User: Which surface of the bacterial small ribosomal subunit protein bS6 does this antibody Fv cover?

Target: MKDFYYETMYILRADLTEEQVEQAIAKYQTLLTEAGAEVQDTQHRGKRRLAYLINKQREGIYVQINYTGDGSQIAPLERALRLSEEVLRFLTVKQEVRPPAPVAVEA

Starting design: VH: EVQLVQSGAEVKKPGSSVKVSCKASGGSFSRDAISWVRQAPGQGLEWMGVIVVDNGKTNYAQKFQGRVTITADESTSTAYMELSSLRSEDTAVYYCARSDVATFTLYFDYWGQGTLVTVSS VL: NFMLTQPHSVSESPGKTVTISCTRSSGKIENYLVQWYQQRPGSAPTTVIYETDERPSGVPDRFSGSIDSSSNSASLTISGLKTEDEADYYCQSVESGILVAVFGGGTKLTVL

Predicted structure:
């Protein structure tokens, strides 16, 4: 089956505790892996000011997750993000370029 | 590093249309929002509209609604702005400018070199 | 939509400090991010401040951005002025929930 490369950016409420942020990140990573995706990277970009108020929040915690999959993983991920009270905004982008195969660890 | 390269200068007659291209390289075009911003001689910057490349959603400034059409072609990594019913006051330099959709805002981190459109009889 | 109002021109001597204001006509400016662009004659604009007070890589730290809630304005401050800073400066911001960008009218900075 042919895999594609995806990026999902999401913004969490800034009033979450560190434990709640860790739980949210793990939840979406687990949702992707259980749907058959391979998570390549997760970037916790920290608390940033929003361009405008969202749900009376001036700040949000920005997270980017990079993963591969056959596309069947996107709908359940975005449904979970859309339904979550902790998520202010999200966006998924399909990448056009497959990265090169990884080199050996001792190379 | 994203680069935006625009098509060359145009001379047009009143009542005609112009279509300016903006080719992106060095990044992922599907992650771009491409805005068009114009500047008449001696005047300030004026935002005309935007396209979100991934889903084709557009929004136009009210002043240009009905005259401007912004499109994108992912296969060539190129955005286009078409302005119809040209008048002499449409003489300006037209810039394309890029925003990263992952920032969830219109912040223009990369700009094209500009395209002069002259409208004269 | 809203308007962003800038002074038409400002001038100051080399080595001094100048501040360029950008006043928002509606909505509290502290609830929005503001960008600042520099445009030298014959060139495309370039970013000197984004997200209100952040500098892109390569922009000197003598450029800074700030907000004044009481005047509902953003400011670009340039310290240690150099003749190369002579340019037009534009502020820019957005509206809530829609894809709209608005530029200020621009400020011509003269370094004499």
């Amino acid at each position: 089956m042919k895999d594609f490369y995806y990026e999902t950016m999401y913004i969490l409420r800034a009033d979450l505790t560190e434990e709640q942020v860790e739980q949210a990140i793990a939840k979406y990573q687990t949702l992707l892996t259980e749907a058959g995706a391979e998570v390549q990277d997760t970037q916790h970009r920290g608390k940033r000011r929003l361009a405008y108020l969202i749900n009376k929040q001036r700040e949000g915690i920005y997270v980017q997750i990079n993963y591969t999959g056959d596309g069947s993983q996107i709908a359940p991920l975005e449904r979970a993000l859309r339904l979550s009270e902790e998520v202010l905004r999200f966006l998924t982008v399909k990448q056009e370029v497959r990265p090169p195969a990884p080199v050996a660890v001792e190379a | 590093e994203v680069q935006l390269v625009q098509s060359g200068a145009e001379v047009k007659k009143p009542g005609s249309s112009v279509k300016v291209s903006c080719k992106a390289s060095g990044g992922s075009f599907s992650r771009d929002a491409i805005s068009w911003v114009r500047q008449a001689p001696g005047q300030g910057l004026e935002w005309m509209g935007v396209i979100v490349v991934d889903n084709g959603k557009t929004n136009y400034a009210q002043k240009f609604q009905g005259r401007v059409t912004i499109t994108a072609d992912e296969s060539t990594s190129t955005a286009y702005m078409e302005l119809s019913s040209l008048r002499s006051e449409d003489t300006a330099v037209y810039y394309c400018a890029r925003s990263d959709v992952a920032t969830f805002t219109l912040y223009f981190d990369y700009w094209g070199q500009g395209t002069l459109v002259t409208v004269s009889s | 939509n809203f308007m962003l109002t800038q002074p038409h021109s400002v001038s100051e001597s080399p080595g001094k400090t100048v501040t360029i204001s950008c006043t928002r006509s509606s909505g509290k400016i502290e609830n929005y991010l503001v960008q600042w662009y520099q445009q030298r004659p014959g060139s495309a604009p370039t970013t000197v401040i984004y997200e209100t007070d952040e500098r892109p890589s390569g922009v000197p730290d003598r450029f800074s951005g700030s907000i004044d809630s009481s005047s509902n304005s953003a400011s670009l401050t340039i310290s240690g002025l150099k003749t190369e800073d002579e340019a037009d400066y534009y502020c820019q911001s957005v509206e809530s929930g829609i894809l709209v960008a608005v530029f200020g009218g621009g400020t011509k900075l003269t370094v004499l």

Advisor: It covers a sheet face and a neighbouring loop. The heavy chain lies over the target's Met9, Ile11 and Leu91, while the light chain follows the stretch from Arg48 to Leu53. All structures and binding effects here are computed predictions, not experimental measurements. Numbering is sequential along each chain and follows no antibody scheme.

User: What does light-chain p.Asn31Gln/p.Ser96Ile do?

Advisor: Predicted affinity decreases relative to the starting design, our baseline. Light-chain Asn31 rests on target Leu53 and hydrogen-bonds to Arg58, while light-chain Ser96 meets target Tyr52. The variant cannot be placed reliably, so its contacts are unknown, and neither mutation can be singled out.

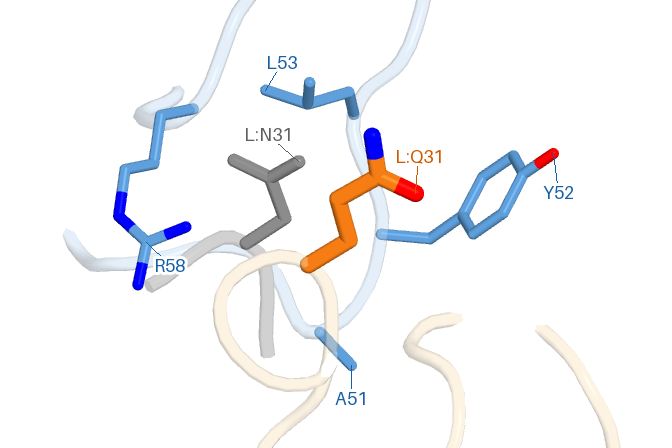
Light-chain p.Asn31Gln near target Leu53 and Arg58, with the old side chain gray, the new one orange and target residues blue. Throughout, dashed lines are the polar contacts of just the one model drawn; the description keeps to bonds found in a majority of the models.

User: And heavy-chain p.Thr105Leu?

Advisor: It is predicted to impair binding. In the baseline, this CDR-H3 threonine sits against target Ala51. Leucine may be too bulky there, though no dependable pose is available to check that.

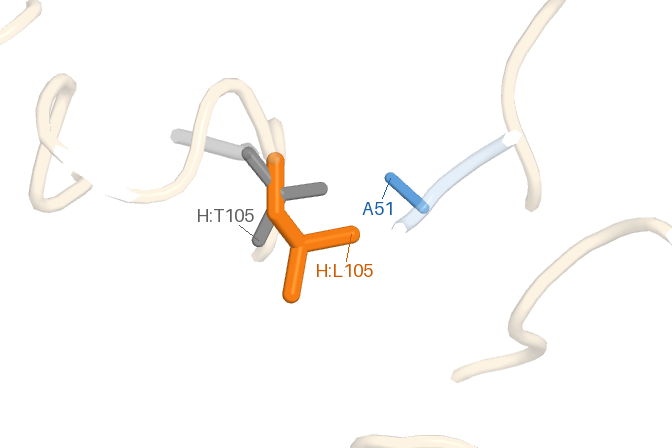
Heavy-chain p.Thr105Leu beside target Ala51.

User: How does heavy-chain p.Arg31Lys fare?

Advisor: Predicted affinity is about the same, so the baseline stays. Lysine keeps arginine's salt bridge with target Glu7 but drops its hydrogen bond to Gln64. The bond from heavy-chain Ser28 to target Gln95 also goes, suggesting that neither hydrogen bond contributes much.

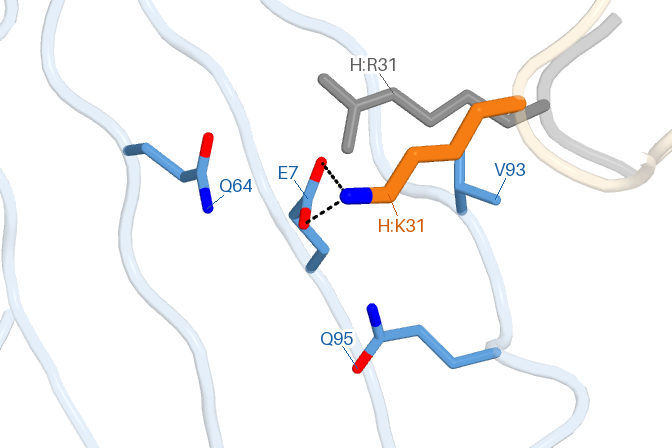
Heavy-chain p.Arg31Lys with target Glu7, Gln64 and Gln95.

User: What about heavy-chain p.Arg31Trp?

Advisor: Modelled binding hardly changes, and arginine stays. Tryptophan replaces the salt bridge and the Gln64 bond with a hydrogen bond to target Glu7 and packing against Glu7 and Val93. Light-chain Glu30 also gains a backbone hydrogen bond to target Arg58. The new contacts may offset the lost charge pair.

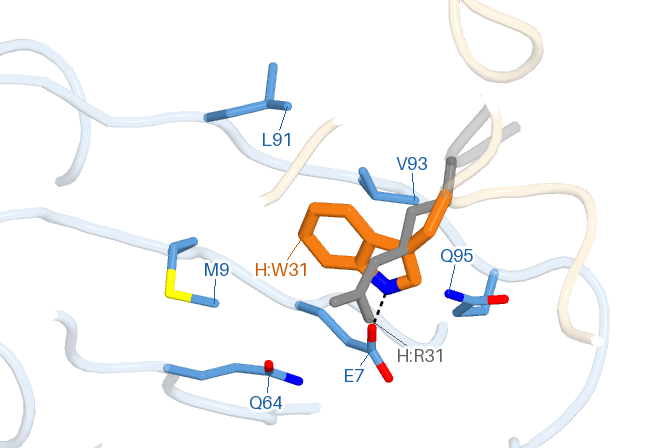
Heavy-chain p.Arg31Trp with target Glu7, Gln64 and Val93.

User: What happens with light-chain p.Leu33Ile/p.Glu95Ile?

Advisor: This variant is less likely to bind, by the model. Light-chain Leu33 lies along target Arg49, Leu50 and Ala51, sharing a backbone hydrogen bond with Ala51, whereas light-chain Glu95 only grazes target Tyr52. Isoleucine branches closer to the backbone and might disturb that bond, but the pose is uncertain and the mutations are not separated.

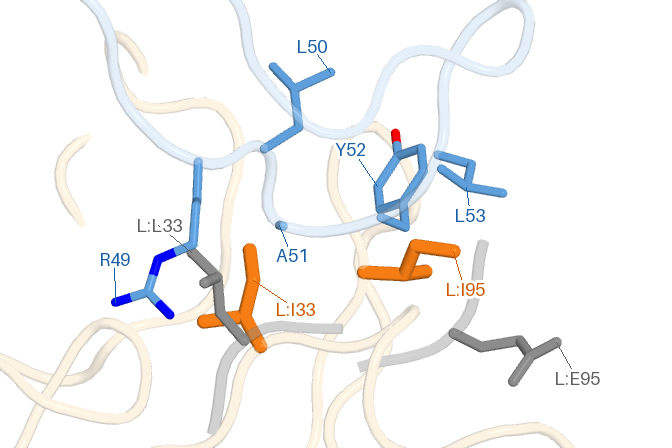
Light-chain p.Leu33Ile/p.Glu95Ile laid onto the baseline pose, beside target Arg49 through Leu53.

User: And heavy-chain p.Phe104Val/light-chain p.Asp53Ile?

Advisor: Predicted affinity decreases sharply. Heavy-chain Phe104 nestles among target Met9, Ile11, Arg89, Phe90 and Leu91, and light-chain Asp53 forms a salt bridge with target Arg49. The model finds no trustworthy placement for the variant, but the missing ring, the missing charge or both could be responsible.

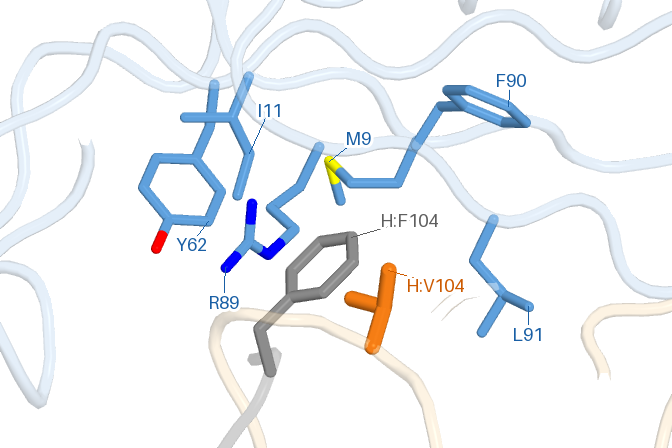
Heavy-chain p.Phe104Val among target Met9, Ile11, Phe90 and Leu91.

User: What does heavy-chain p.Ser28Leu do?

Advisor: This step leaves predicted affinity roughly level and is not kept. Serine's hydrogen bond to target Gln95 gives way to leucine packing against Pro99, and light-chain Glu54 gains a salt bridge with target Arg49. The exchange appears about even.

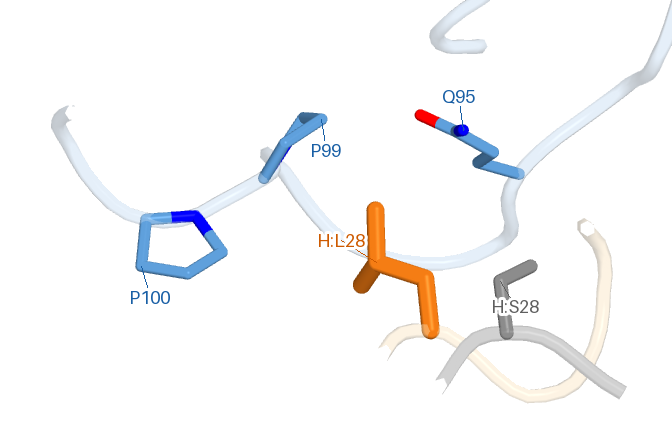
Heavy-chain p.Ser28Leu near target Gln95 and Pro99.

User: How about heavy-chain p.Asp54Gly?

Advisor: Predicted affinity increases greatly, and this variant becomes the baseline. The CDR-H2 aspartate only brushes target Thr92, whereas glycine makes a backbone-to-backbone hydrogen bond with Lys94. Having no side chain probably lets the loop approach the target strand. Heavy-chain Ser30, Arg31 and Val101 also gain packing against target Gln95, Glu7 and Met9, respectively, although light-chain Glu51 loses its salt bridge with target Arg48.

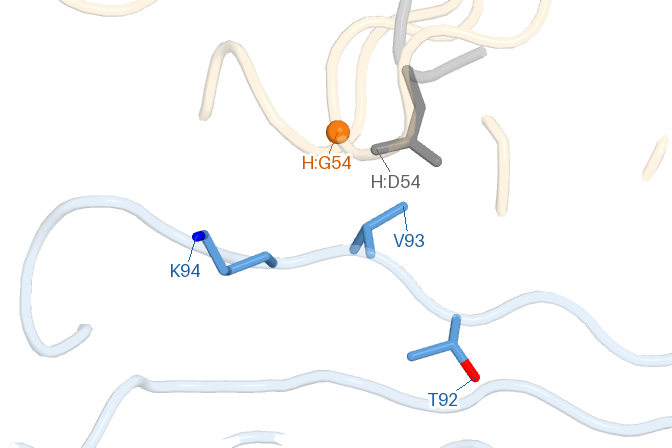
Heavy-chain p.Asp54Gly beside target Thr92, Val93 and Lys94.

User: What comes of heavy-chain p.Gly54Ala/p.Val101Ile?

Advisor: The pair is predicted to impair binding severely. Alanine loses the backbone bond to target Lys94 and scarcely reaches Thr92 and Val93, while isoleucine keeps valine's contact with Leu91 but not Met9. Heavy-chain Ser30 and Arg31 lose their packing, though the bridge to target Arg48 returns. This largely reverses the preceding step's contacts, which hints at alanine without isolating it.

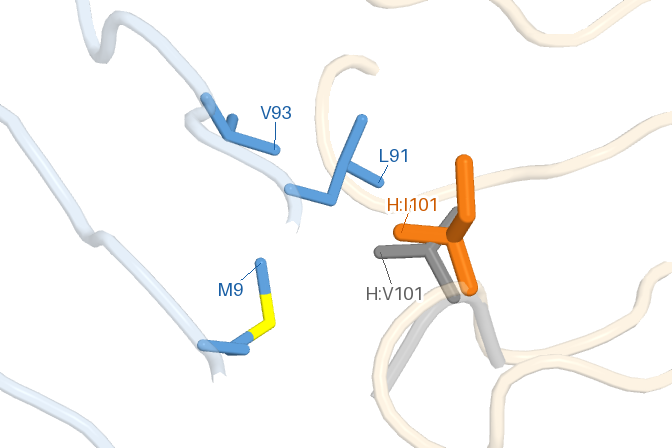
Heavy-chain p.Val101Ile with target Met9, Leu91 and Val93.

User: And heavy-chain p.Arg31Gly/p.Gly54Ser?

Advisor: By the model, this variant is far less likely to bind. Removing arginine removes its packing and salt bridge with target Glu7, along with a nearby like charge at target Arg45. Serine touches target Val93 but lacks the Lys94 backbone bond, and heavy-chain Val101 again loses target Met9. Either mutation could account for the decline.

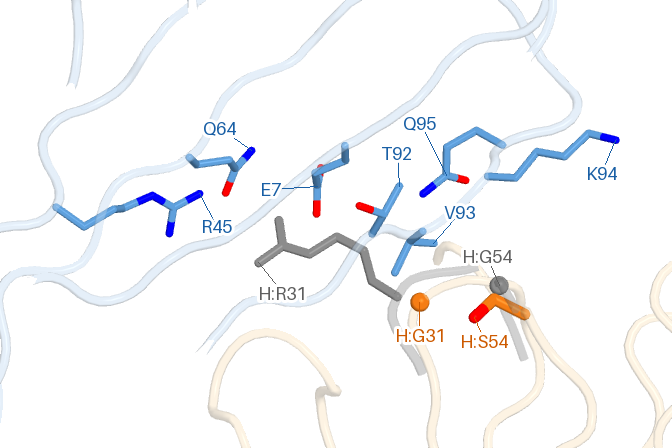
Heavy-chain p.Arg31Gly/p.Gly54Ser with target Glu7, Arg45, Val93 and Lys94.

User: How does light-chain p.Glu30Tyr/p.Tyr32Leu fare?

Advisor: Predicted binding holds about steady, so the baseline is unchanged. The new tyrosine keeps a backbone hydrogen bond to target Arg58 and adds packing there, leucine preserves the contact with target Tyr52, and both gain backbone hydrogen bonds to Arg49. However, light-chain Asn31 loses its bonds to target Leu53 and Arg58, and light-chain Glu51 its bond to target Arg49. Gains and losses seem to cancel.

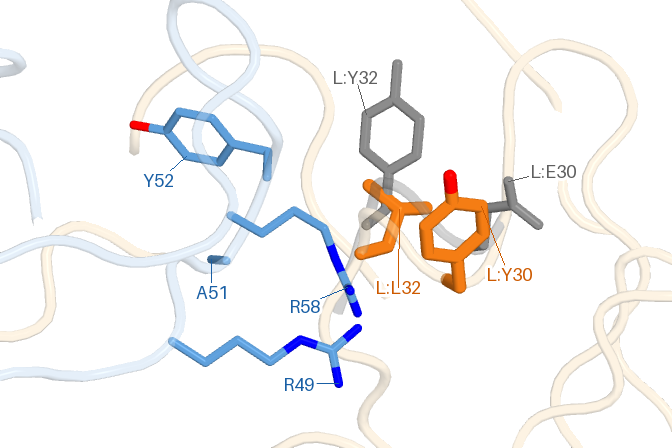
Light-chain p.Glu30Tyr/p.Tyr32Leu near target Arg49, Tyr52 and Arg58.

User: What about heavy-chain p.Phe104Val alone?

Advisor: Predicted affinity decreases steeply. The baseline's ring contacts target Met9, Ile11, Tyr62, Arg89, Phe90 and Leu91, but valine only skims Ile11, Ala51 and Tyr62. Heavy-chain Val101 and Ala102 also lose target Met9. Valine seems too small to fill this largely hydrophobic patch and hold the surrounding loop in place.

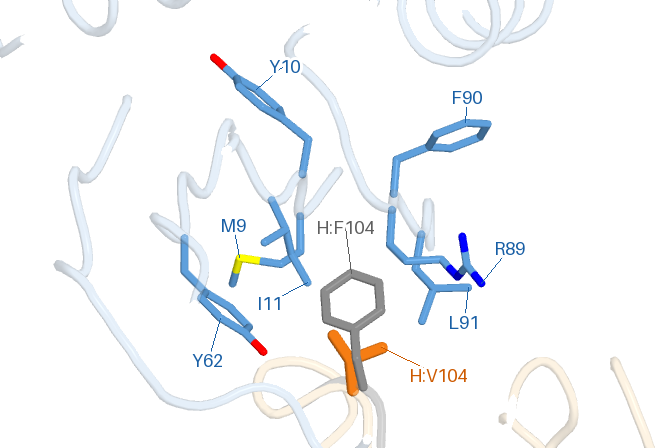
Heavy-chain p.Phe104Val with target Met9, Ile11, Tyr62 and Leu91.

User: What does heavy-chain p.Thr105Asn/light-chain p.Gly97Asp do?

Advisor: It is predicted to improve binding, and both mutations join the baseline. Asparagine rests on target Ala51 as threonine does, while aspartate trades glycine's backbone hydrogen bond to target Tyr52 for a faint contact. Light-chain Glu51 regains its bridge with target Arg48, and light-chain Glu30 loses its bond to target Arg58. These contacts do not clearly explain the gain.

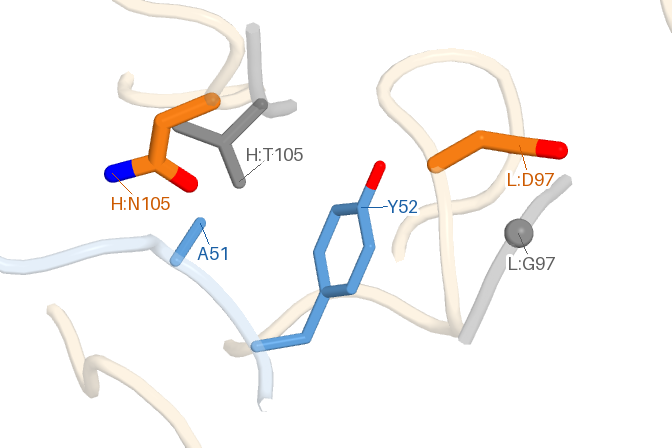
Heavy-chain p.Thr105Asn/light-chain p.Gly97Asp beside target Ala51 and Tyr52.

User: And heavy-chain p.Lys57Glu/light-chain p.Ile98Phe?

Advisor: Predicted affinity increases, so both are carried forward. The lysine has no steady target contact, and glutamate merely grazes target Leu91. Phenylalanine replaces isoleucine's marginal contact with Leu91 by packing against target Tyr52 and Arg89. Tyr52 also gains a hydrogen bond and packing from light-chain Asp97 while losing light-chain Ser96. Aromatic packing is a plausible cause, but the charge reversal may contribute too.

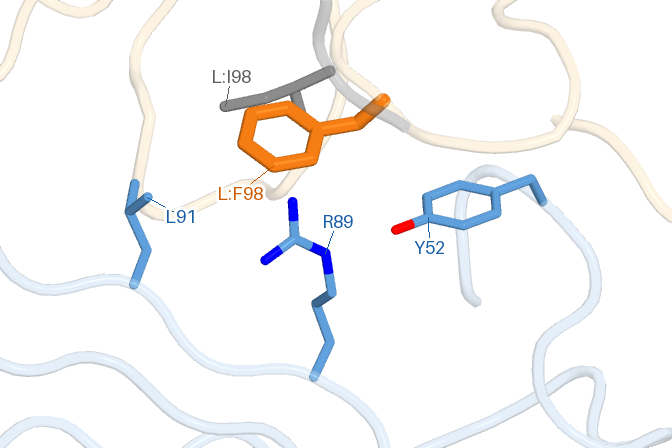
Light-chain p.Ile98Phe with target Tyr52, Arg89 and Leu91.

User: What happens with light-chain p.Asn31Ile/p.Thr52Asp?

Advisor: The model rates this variant much less likely to bind. Isoleucine lies against target Leu53 and Arg58 but lacks asparagine's backbone-to-backbone bond with Leu53. Aspartate forms a salt bridge with target Arg49, which threonine hardly reaches, yet light-chain Asp53 loses its own bridge to that arginine and light-chain Glu51 its backbone bond. The new acid may simply displace existing partners, though each mutation's share is unknown.

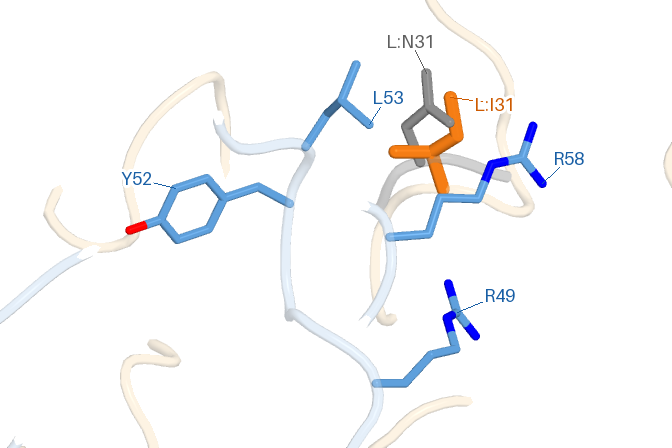
Light-chain p.Asn31Ile near target Arg49, Leu53 and Arg58.

User: Which design ranks best overall, and what does this target want?

Advisor: The best carries heavy-chain p.Asp54Gly/p.Lys57Glu/p.Thr105Asn and light-chain p.Gly97Asp/p.Ile98Phe. Its predicted affinity is far above the starting design's, and its interface is modelled with confidence.

Its sequence: VH: EVQLVQSGAEVKKPGSSVKVSCKASGGSFSRDAISWVRQAPGQGLEWMGVIVVGNGETNYAQKFQGRVTITADESTSTAYMELSSLRSEDTAVYYCARSDVATFNLYFDYWGQGTLVTVSS VL: NFMLTQPHSVSESPGKTVTISCTRSSGKIENYLVQWYQQRPGSAPTTVIYETDERPSGVPDRFSGSIDSSSNSASLTISGLKTEDEADYYCQSVESDFLVAVFGGGTKLTVL

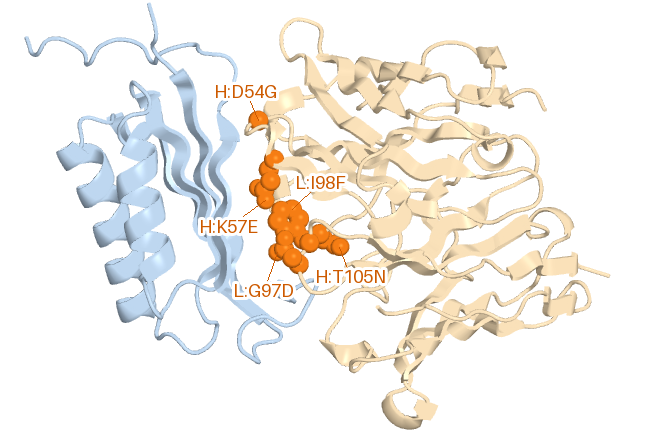
The whole final complex, with the target pale blue, the binder pale orange and side chains that differ from the start as orange spheres.

On the sheet, the predictions favor a large aromatic side chain at heavy-chain 104, with neighbouring Val101 and Ala102 helping to cover target Met9. They favor glycine at heavy-chain 54, pairing with the backbone of target Lys94. Heavy-chain 31 accepts arginine, lysine or tryptophan, all of which reach target Glu7, and heavy-chain 105 suits a compact polar residue.

Along the target's loop, they favor keeping light-chain Asn31 and Leu33, which pair with its backbone, and the acidic light-chain residues 51, 53 and 54 facing target Arg48 and Arg49. Light-chain Asp97 and Phe98 supply an acid and a ring that both engage target Tyr52 and Arg89. These light-chain preferences are less certain, since they rest on modelled contacts and paired mutations.

The predictions disfavor shrinking heavy-chain Phe104 to valine, adding a side chain at heavy-chain 54, placing leucine at heavy-chain 105, and giving up backbone pairing without enough in return.